# Mutating a minibinder against a Lysobacter SMI1/KNR4 family protein

The starting design is a 65-residue minibinder that lays two helices, joined by a loop, against an SMI1/KNR4 family protein from Lysobacter. Every structure here is computed, and each effect on binding comes from a calculated interface score rather than an experiment.

Target sequence: MGFKEDLLQTGLVVEQEIEGCSQEEVDALAKSIGRPLPKAYVEFLLAMGRKAGDFMAGTDTFWRHLSWLQKTAERLVAERSAAPLPESAFVFYMHQGYEFGYFLLDEGDDPPVYQFVTMKARSERVTDSLTGYFNEMLKLFRE

Starting design: NKIKKIIKKAIKYNYIILKKMLKQFANSDDDGDDSGKNQFRYMLKIRKMDKKFLRFVKRLKKLEK

In silico complex, binder last:
């Protein structure tokens, strides 16, 4: 089942509030990083990468945020004197500067999600898949 | 304008509570096999509080018109 369909089935957003990235934008992102993006992340971007109503409100995870997420995450890691993120890390969300999430570009099409908590200055593997992470976010949205 | 003061005060208290919860988590002794699951559960708890707080602020702003 696709991300857009799941979001619409919540009844909490209408289709006009949802906007995906274009295929051209997704292709340009992959080219700029020099590596393919995981299939699950491409699906998220195409379905709702630009906006999704109030889904993920308070979390910077949309297309307009991506340009500064990587730099901000690296700054937070450095400020806490934590181990650098793996070279293959792609930061896909930041929640108000106290936690951010990433996946590794070399861990498959639906990769595990790691979460860095600033105050603890280290990462944990928090979900087994990116799909699993977004499903938990949908569950939170419904509550 | 009285509502604006209430909103500013609420934002300050929410930040204090959030900082305390994050410090409490950072000082926890959870080194078990489920540390990632426990971290995620704790961060989701904080997200639920953020959601409730944003809803509260929204209601106050409606009173301000």
């Amino acid at each position: 089942m696709g991300f857009k369909e799941d979001l619409l089935q919540t009844g909490l957003v209408v289709e006009q509030e949802i906007e995906g990235c274009s295929q051209e934008e997704v292709d340009a992102l992959a080219k700029s990083i020099g590596r393919p993006l995981p299939k699950a992340y491409v699906e998220f971007l195409l379905a709702m990468g630009r906006k999704a109503g109030d889904f993920m409100a308070g979390t910077d995870t949309f297309w307009r945020h991506l340009s500064w997420l990587q730099k901000t995450a690296e700054r937070l890691v450095a400020e806490r004197s934590a181990a650098p993120l793996p070279e293959s890390a792609f930061v896909f969300y930041m929640h108000q500067g106290y936690e951010f999430g990433y996946f590794l570009l070399d861990e498959g099409d639906d990769p595990p999600v790691y979460q860095f908590v600033t105050m603890k200055a280290r990462s944990e593997r928090v979900t087994d898949s990116l799909t699993g992470y977004f499903n938990e976010m949908l569950k939170l949205f419904r509550e | 304008n009285k509502i604006k003061k209430i909103i500013k005060k609420a934002i300050k208290y929410n930040y204090i509570i959030l900082k305390k919860m994050l410090k409490q988590f950072a000082n926890s002794d959870d080194d078990g096999d489920d540390s990632g699951k426990n971290q995620f559960r704790y961060m989701l708890k904080i997200r639920k509080m953020d959601k409730k707080f944003l809803r509260f602020v929204k209601r106050l702003k409606k009173l301000e018109k």

The binder's first helix rests on target Tyr98, Val117, Met119 and Lys120, while its loop reaches target Arg122. On the second helix, Gln39 hydrogen-bonds to target Gln115, Phe40 sits in a patch including target Val126, Tyr133 and Met137, and Arg47 forms a salt bridge with target Glu99. Each candidate is built from, and compared with, the best design so far.

## K48R and D50F

Together, K48R and D50F are predicted to be helpful. Binder Arg48 keeps the salt bridge to target Glu143 and adds packing against it. Binder Phe50 trades aspartate's hydrogen bonds to target His95 and Tyr98 for contact with Gly58, His95 and Gln96, a surface that may suit a ring better than a charge. Both mutations carry forward.

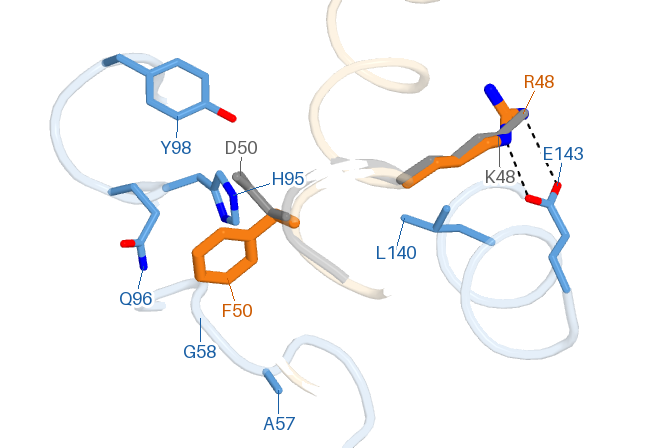
D50F and K48R near target His95, Gln96 and Glu143, with old side chains gray, new ones orange and target residues blue. In every panel, a dashed line is a polar contact in that particular model; the text counts only contacts that most of the models share.

## F40R, F50W and L54M

With F40R, F50W and L54M, the design is expected to be a much weaker binder. It has no reliable placement on the target, possibly because binder Arg40 brings a charge to a largely hydrophobic patch.

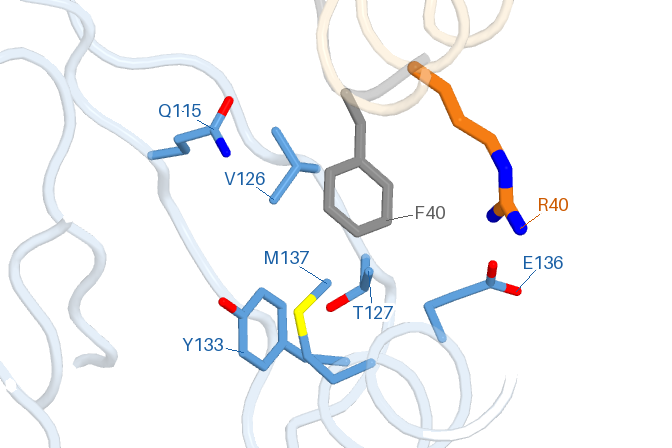
F40R overlaid on the earlier pose, near target Val126, Tyr133 and Met137.

## L22I, Q39S and L54A

Combining L22I, Q39S and L54A gives a far inferior design by the score. Binder Ser39 loses glutamine's hydrogen bonds to target Gln115, probably for lack of reach, and Ala54 only grazes target Ala57. Binder Ile22 still meets target Tyr98.

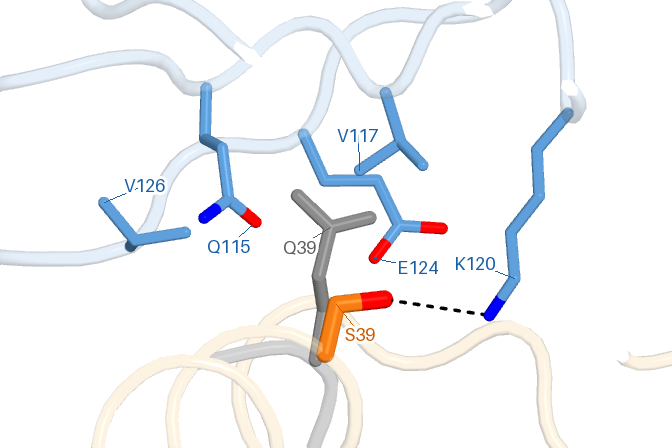
Q39S beside target Gln115, Val117 and Glu124.

## S35L and R47M

The pair S35L and R47M is predicted to be very harmful, and the pose becomes uncertain. Neither nonpolar replacement can reproduce binder Ser35's hydrogen bond to target Glu124 or Arg47's salt bridge to target Glu99.

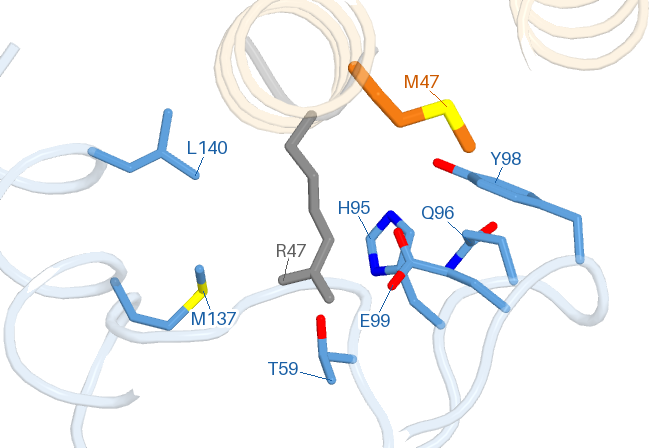
R47M overlaid on the earlier pose, near target Thr59, His95 and Glu99.

## F25L, Q39M and L44V

A much weaker binder is expected from F25L, Q39M and L44V. Binder Met39 keeps glutamine's neighbours but loses its hydrogen bonds, suggesting that filling this space is not enough. Binder Leu25 also gives up the ring's contact with target Val117.

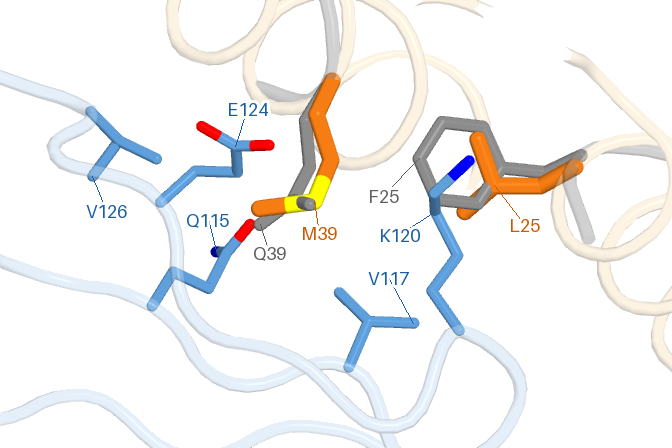
Q39M and F25L near target Gln115, Val117 and Lys120.

## K23I, F25M and L44V

The candidate with K23I, F25M and L44V is far inferior by the score. Binder positions 23 and 25 keep their partners, so their contacts explain little. Elsewhere, the loop loses backbone hydrogen bonds to target Lys120 and Arg122, which may contribute.

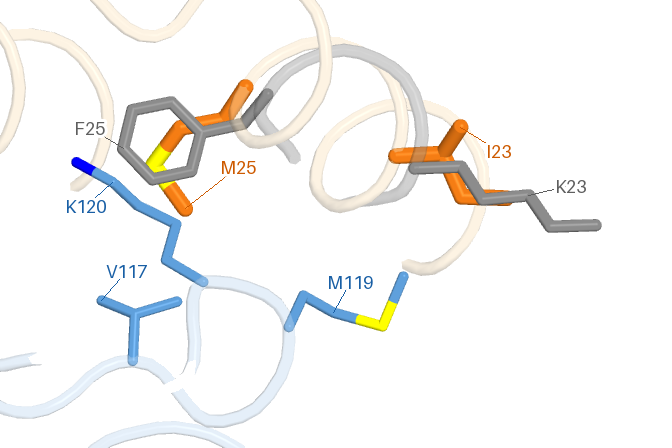
F25M and K23I beside target Val117, Met119 and Lys120.

## A26L, R47F and K51L

Introducing A26L, R47F and K51L is predicted to be very harmful. No dependable pose emerges. The mutations remove binder Arg47's charge and the Lys51 amine that bonded to the backbone of target Leu140 and Glu143, both plausible costs.

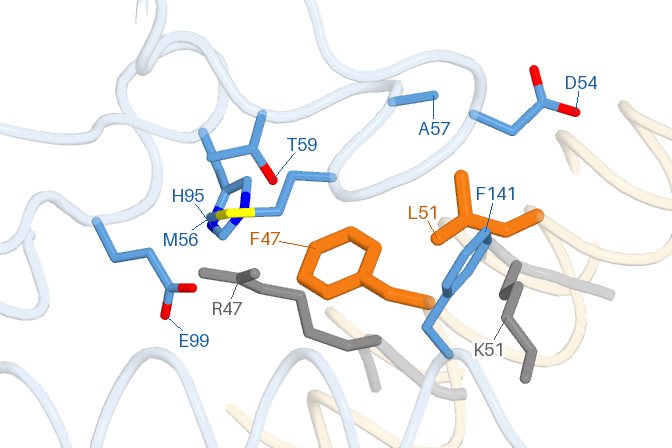
R47F and K51L with target His95, Glu99 and Phe141.

## L18R, Q39A and F40R

L18R, Q39A and F40R are expected to make a much weaker binder. Its position is unresolved, perhaps because binder Gln39's hydrogen bonds and Phe40's hydrophobic ring disappear together.

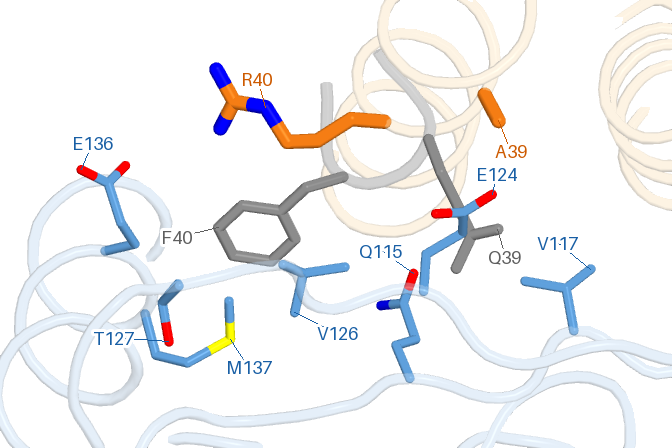
F40R and Q39A overlaid on the earlier pose, near target Gln115, Val126 and Met137.

## L22F, F25V and R47L

By the score, the candidate carrying L22F, F25V and R47L is far inferior. It cannot be placed with confidence. Binder Leu47 has no charge to offer target Glu99, though the first-helix mutations may also matter.

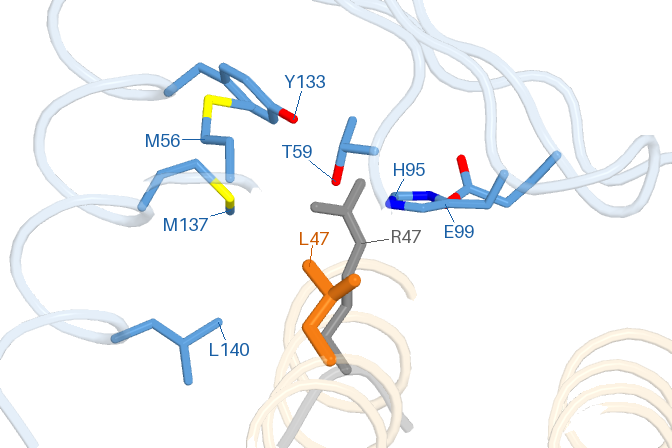
R47L among target His95, Glu99 and Tyr133.

## L18R, A26G and D29K

The set L18R, A26G and D29K is predicted to be helpful. Binder Arg18 lies against target Tyr98 as leucine did, while Gly26 and Lys29 only brush the target. New hydrogen bonds link binder Ser28 to target Lys120 and binder Arg55 to the backbone of target Phe141, so the benefit may be indirect. All three mutations are kept.

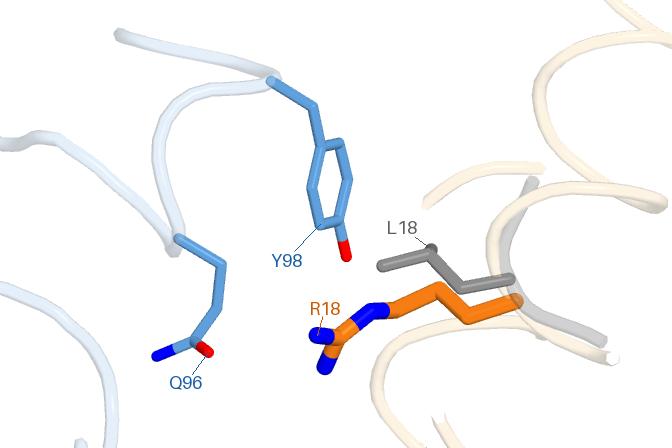
L18R beside target Gln96 and Tyr98.

## M43L, L44F and R55Y

With M43L, L44F and R55Y, a much weaker binder is expected, and its pose is unreliable. Binder Met43 had fitted among target Tyr98, Glu99, Gln115 and Val117, where branched leucine may sit poorly. Added bulk at binder position 44 or the loss of Arg55's hydrogen bonds could also be responsible.

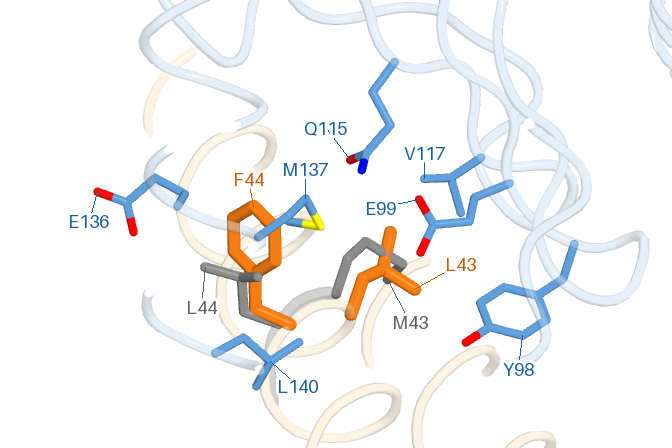
M43L and L44F overlaid on the earlier pose, near target Tyr98, Val117 and Leu140.

## Y13K, Y15K and F50Y

Y13K, Y15K and F50Y are predicted to be harmless, leaving the score about level. Binder positions 13 and 15 make no lasting target contact, and Tyr50 stays against target Gly58 and Gln96, though not His95. The mutations are not kept.

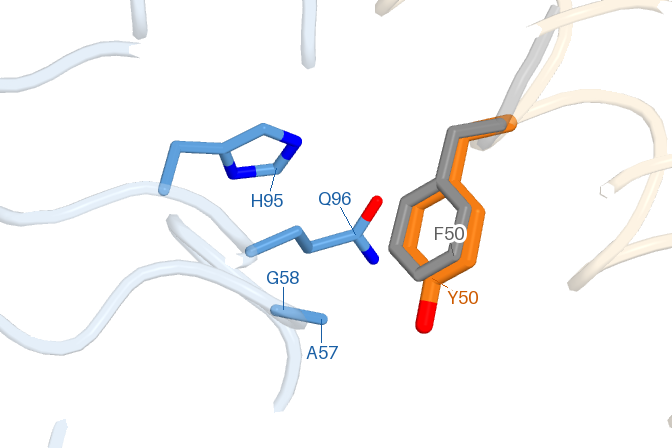
F50Y near target Gly58, His95 and Gln96.

## S35A, F40Y and L54Q

The combination of S35A, F40Y and L54Q is far inferior by the score. Without a trustworthy pose, the cause is uncertain. Binder Tyr40 may bury a hydroxyl unfavorably, and Ala35 cannot replace serine's bond to target Glu124.

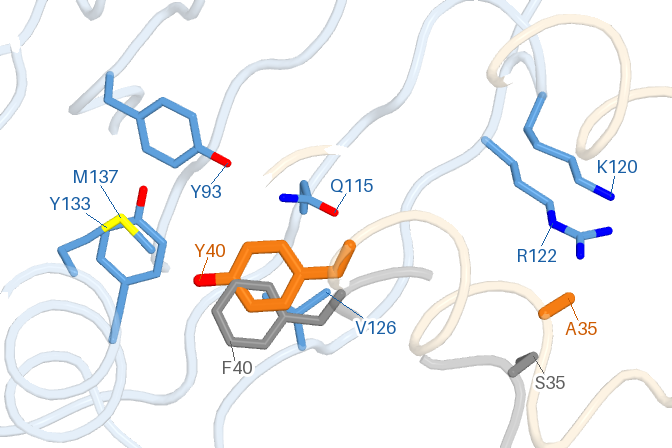
F40Y and S35A overlaid on the earlier pose, near target Arg122, Val126 and Tyr133.

## I46V, F53N and L54F

I46V, F53N and L54F are expected to give a stronger binder. Binder Phe54 covers target Asp54 as well as Ala57, and Val46 settles against target Tyr98, while Asn53 has no persistent partner. Binder Lys51 gains a salt bridge to target Glu143, although Arg47 loses its hydrogen bond to target Thr59. Broader packing may explain the gain, and all three mutations carry forward.

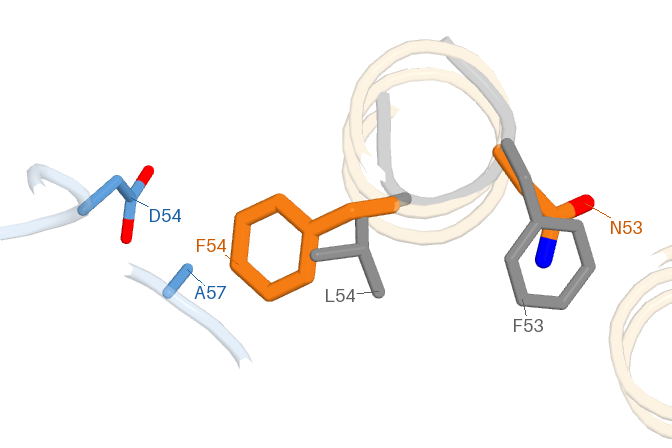
L54F and F53N with target Asp54 and Ala57.

## D30S, L44V and R48N

Making D30S, L44V and R48N is predicted to be very harmful. Neutral binder Asn48 loses the salt bridge to target Glu143. Binder Ser30 hydrogen-bonds to target Arg122, but neighbouring Asp31 loses its salt bridge there, so reduced charge pairing is a plausible cause.

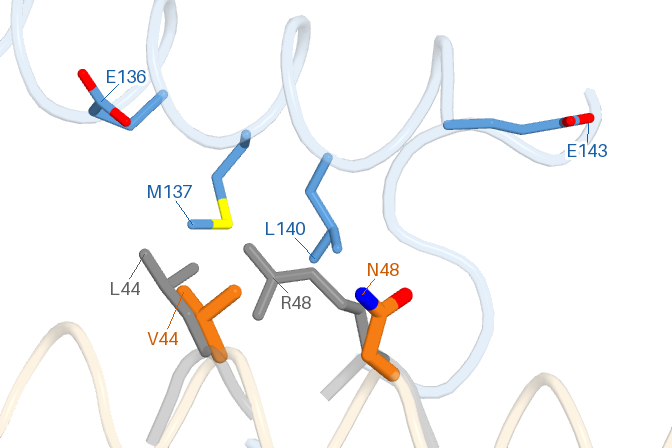
R48N and L44V near target Met137, Leu140 and Glu143.

## L22Y, M43F and F50Y

The design with L22Y, M43F and F50Y is inferior by the score. Of methionine's partners, binder Phe43 retains only target Val117, suggesting that a rigid ring fits less well. Binder Tyr22 gains contact with target Glu99, while Tyr50 leaves target His95 and Gln96 for Ala57.

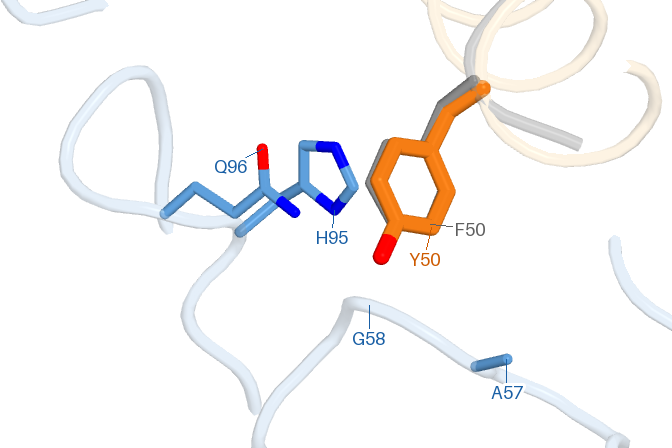
F50Y beside target Ala57, Gly58 and His95.

## L22N, R47H and F54I

A much weaker binder is expected with L22N, R47H and F54I, and no convincing pose is found. Binder His47, shorter than arginine and usually neutral, is probably a poor partner for target Glu99.

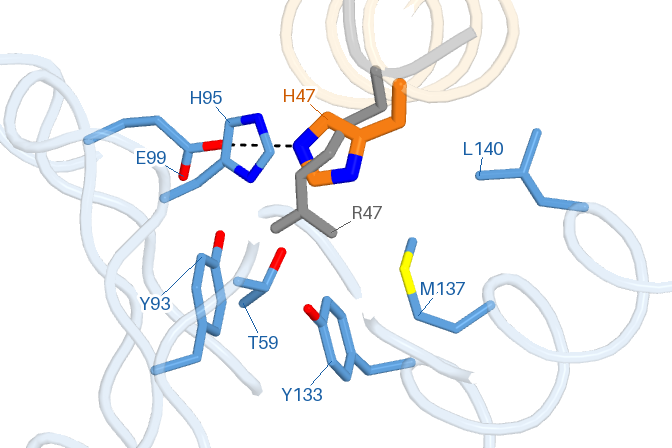
R47H among target His95, Glu99 and Tyr133.

## Q39R, F40Y and R47K

Together, Q39R, F40Y and R47K are predicted to be very harmful. The placement is again uncertain. Binder Lys47 keeps the charge but lacks arginine's flat hydrogen-bonding group; with two other central residues changed, its share of the loss is unknown.

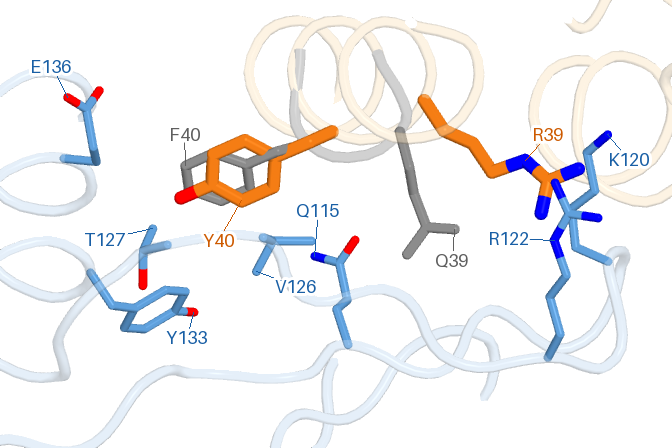
F40Y and Q39R overlaid on the earlier pose, near target Gln115, Val126 and Tyr133.

## S28N, L44H and F50I

S28N, L44H and F50I yield a far inferior design by the score. Binder Ile50 loses the ring's contacts with target Gly58 and His95, and Asn28 bonds to target Lys120 only through its backbone. Binder His44 presses against target Met137 and Leu140, apparently without making up the difference.

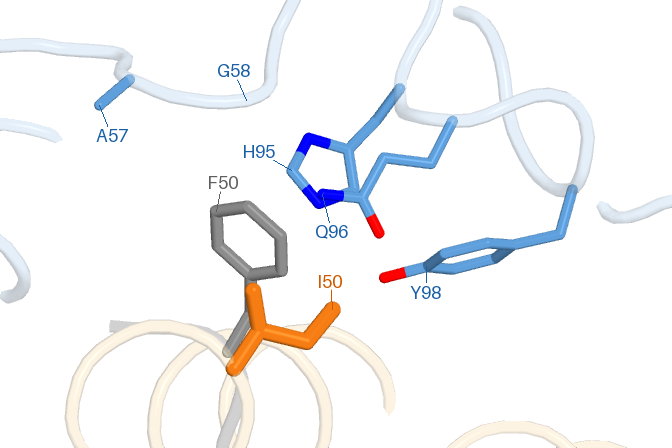
F50I near target Gly58, His95, Gln96 and Tyr98.

## What this target wants

The best design overall carries L18R, A26G, D29K, I46V, K48R, D50F, F53N and L54F. It is far superior to the start by the score, with a confidently predicted interface.

Final design: NKIKKIIKKAIKYNYIIRKKMLKQFGNSKDDGDDSGKNQFRYMLKVRRMFKKNFRFVKRLKKLEK

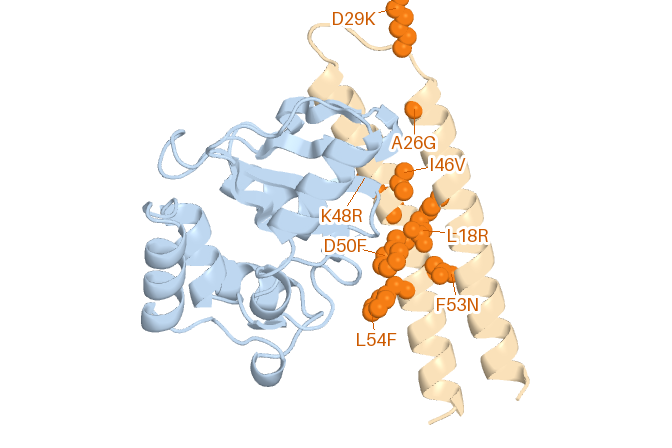
The final complex, with the target pale blue, the binder pale orange and mutated side chains as orange spheres.

The predictions favor a second helix with Gln39 hydrogen-bonding to target Gln115, Phe40 on the hydrophobic patch, flexible Met43 beside target Val117, and Arg47 paired with target Glu99. Every candidate altering these residues fares worse, and those changing Phe40 or Arg47 always lose a reliable pose. Since mutations come in groups, individual roles remain inferences.

Around that core, the favored binder has phenylalanine at positions 25, 50 and 54, positive side chains at 48, 51 and 55 facing the target's C-terminal end, and a loop that bonds to target Lys120 and Arg122. The predictions argue against adding a charge or hydroxyl at binder position 40, replacing Gln39 or Arg47, and changing Leu44, which has little target contact yet is altered only in candidates that fare much worse.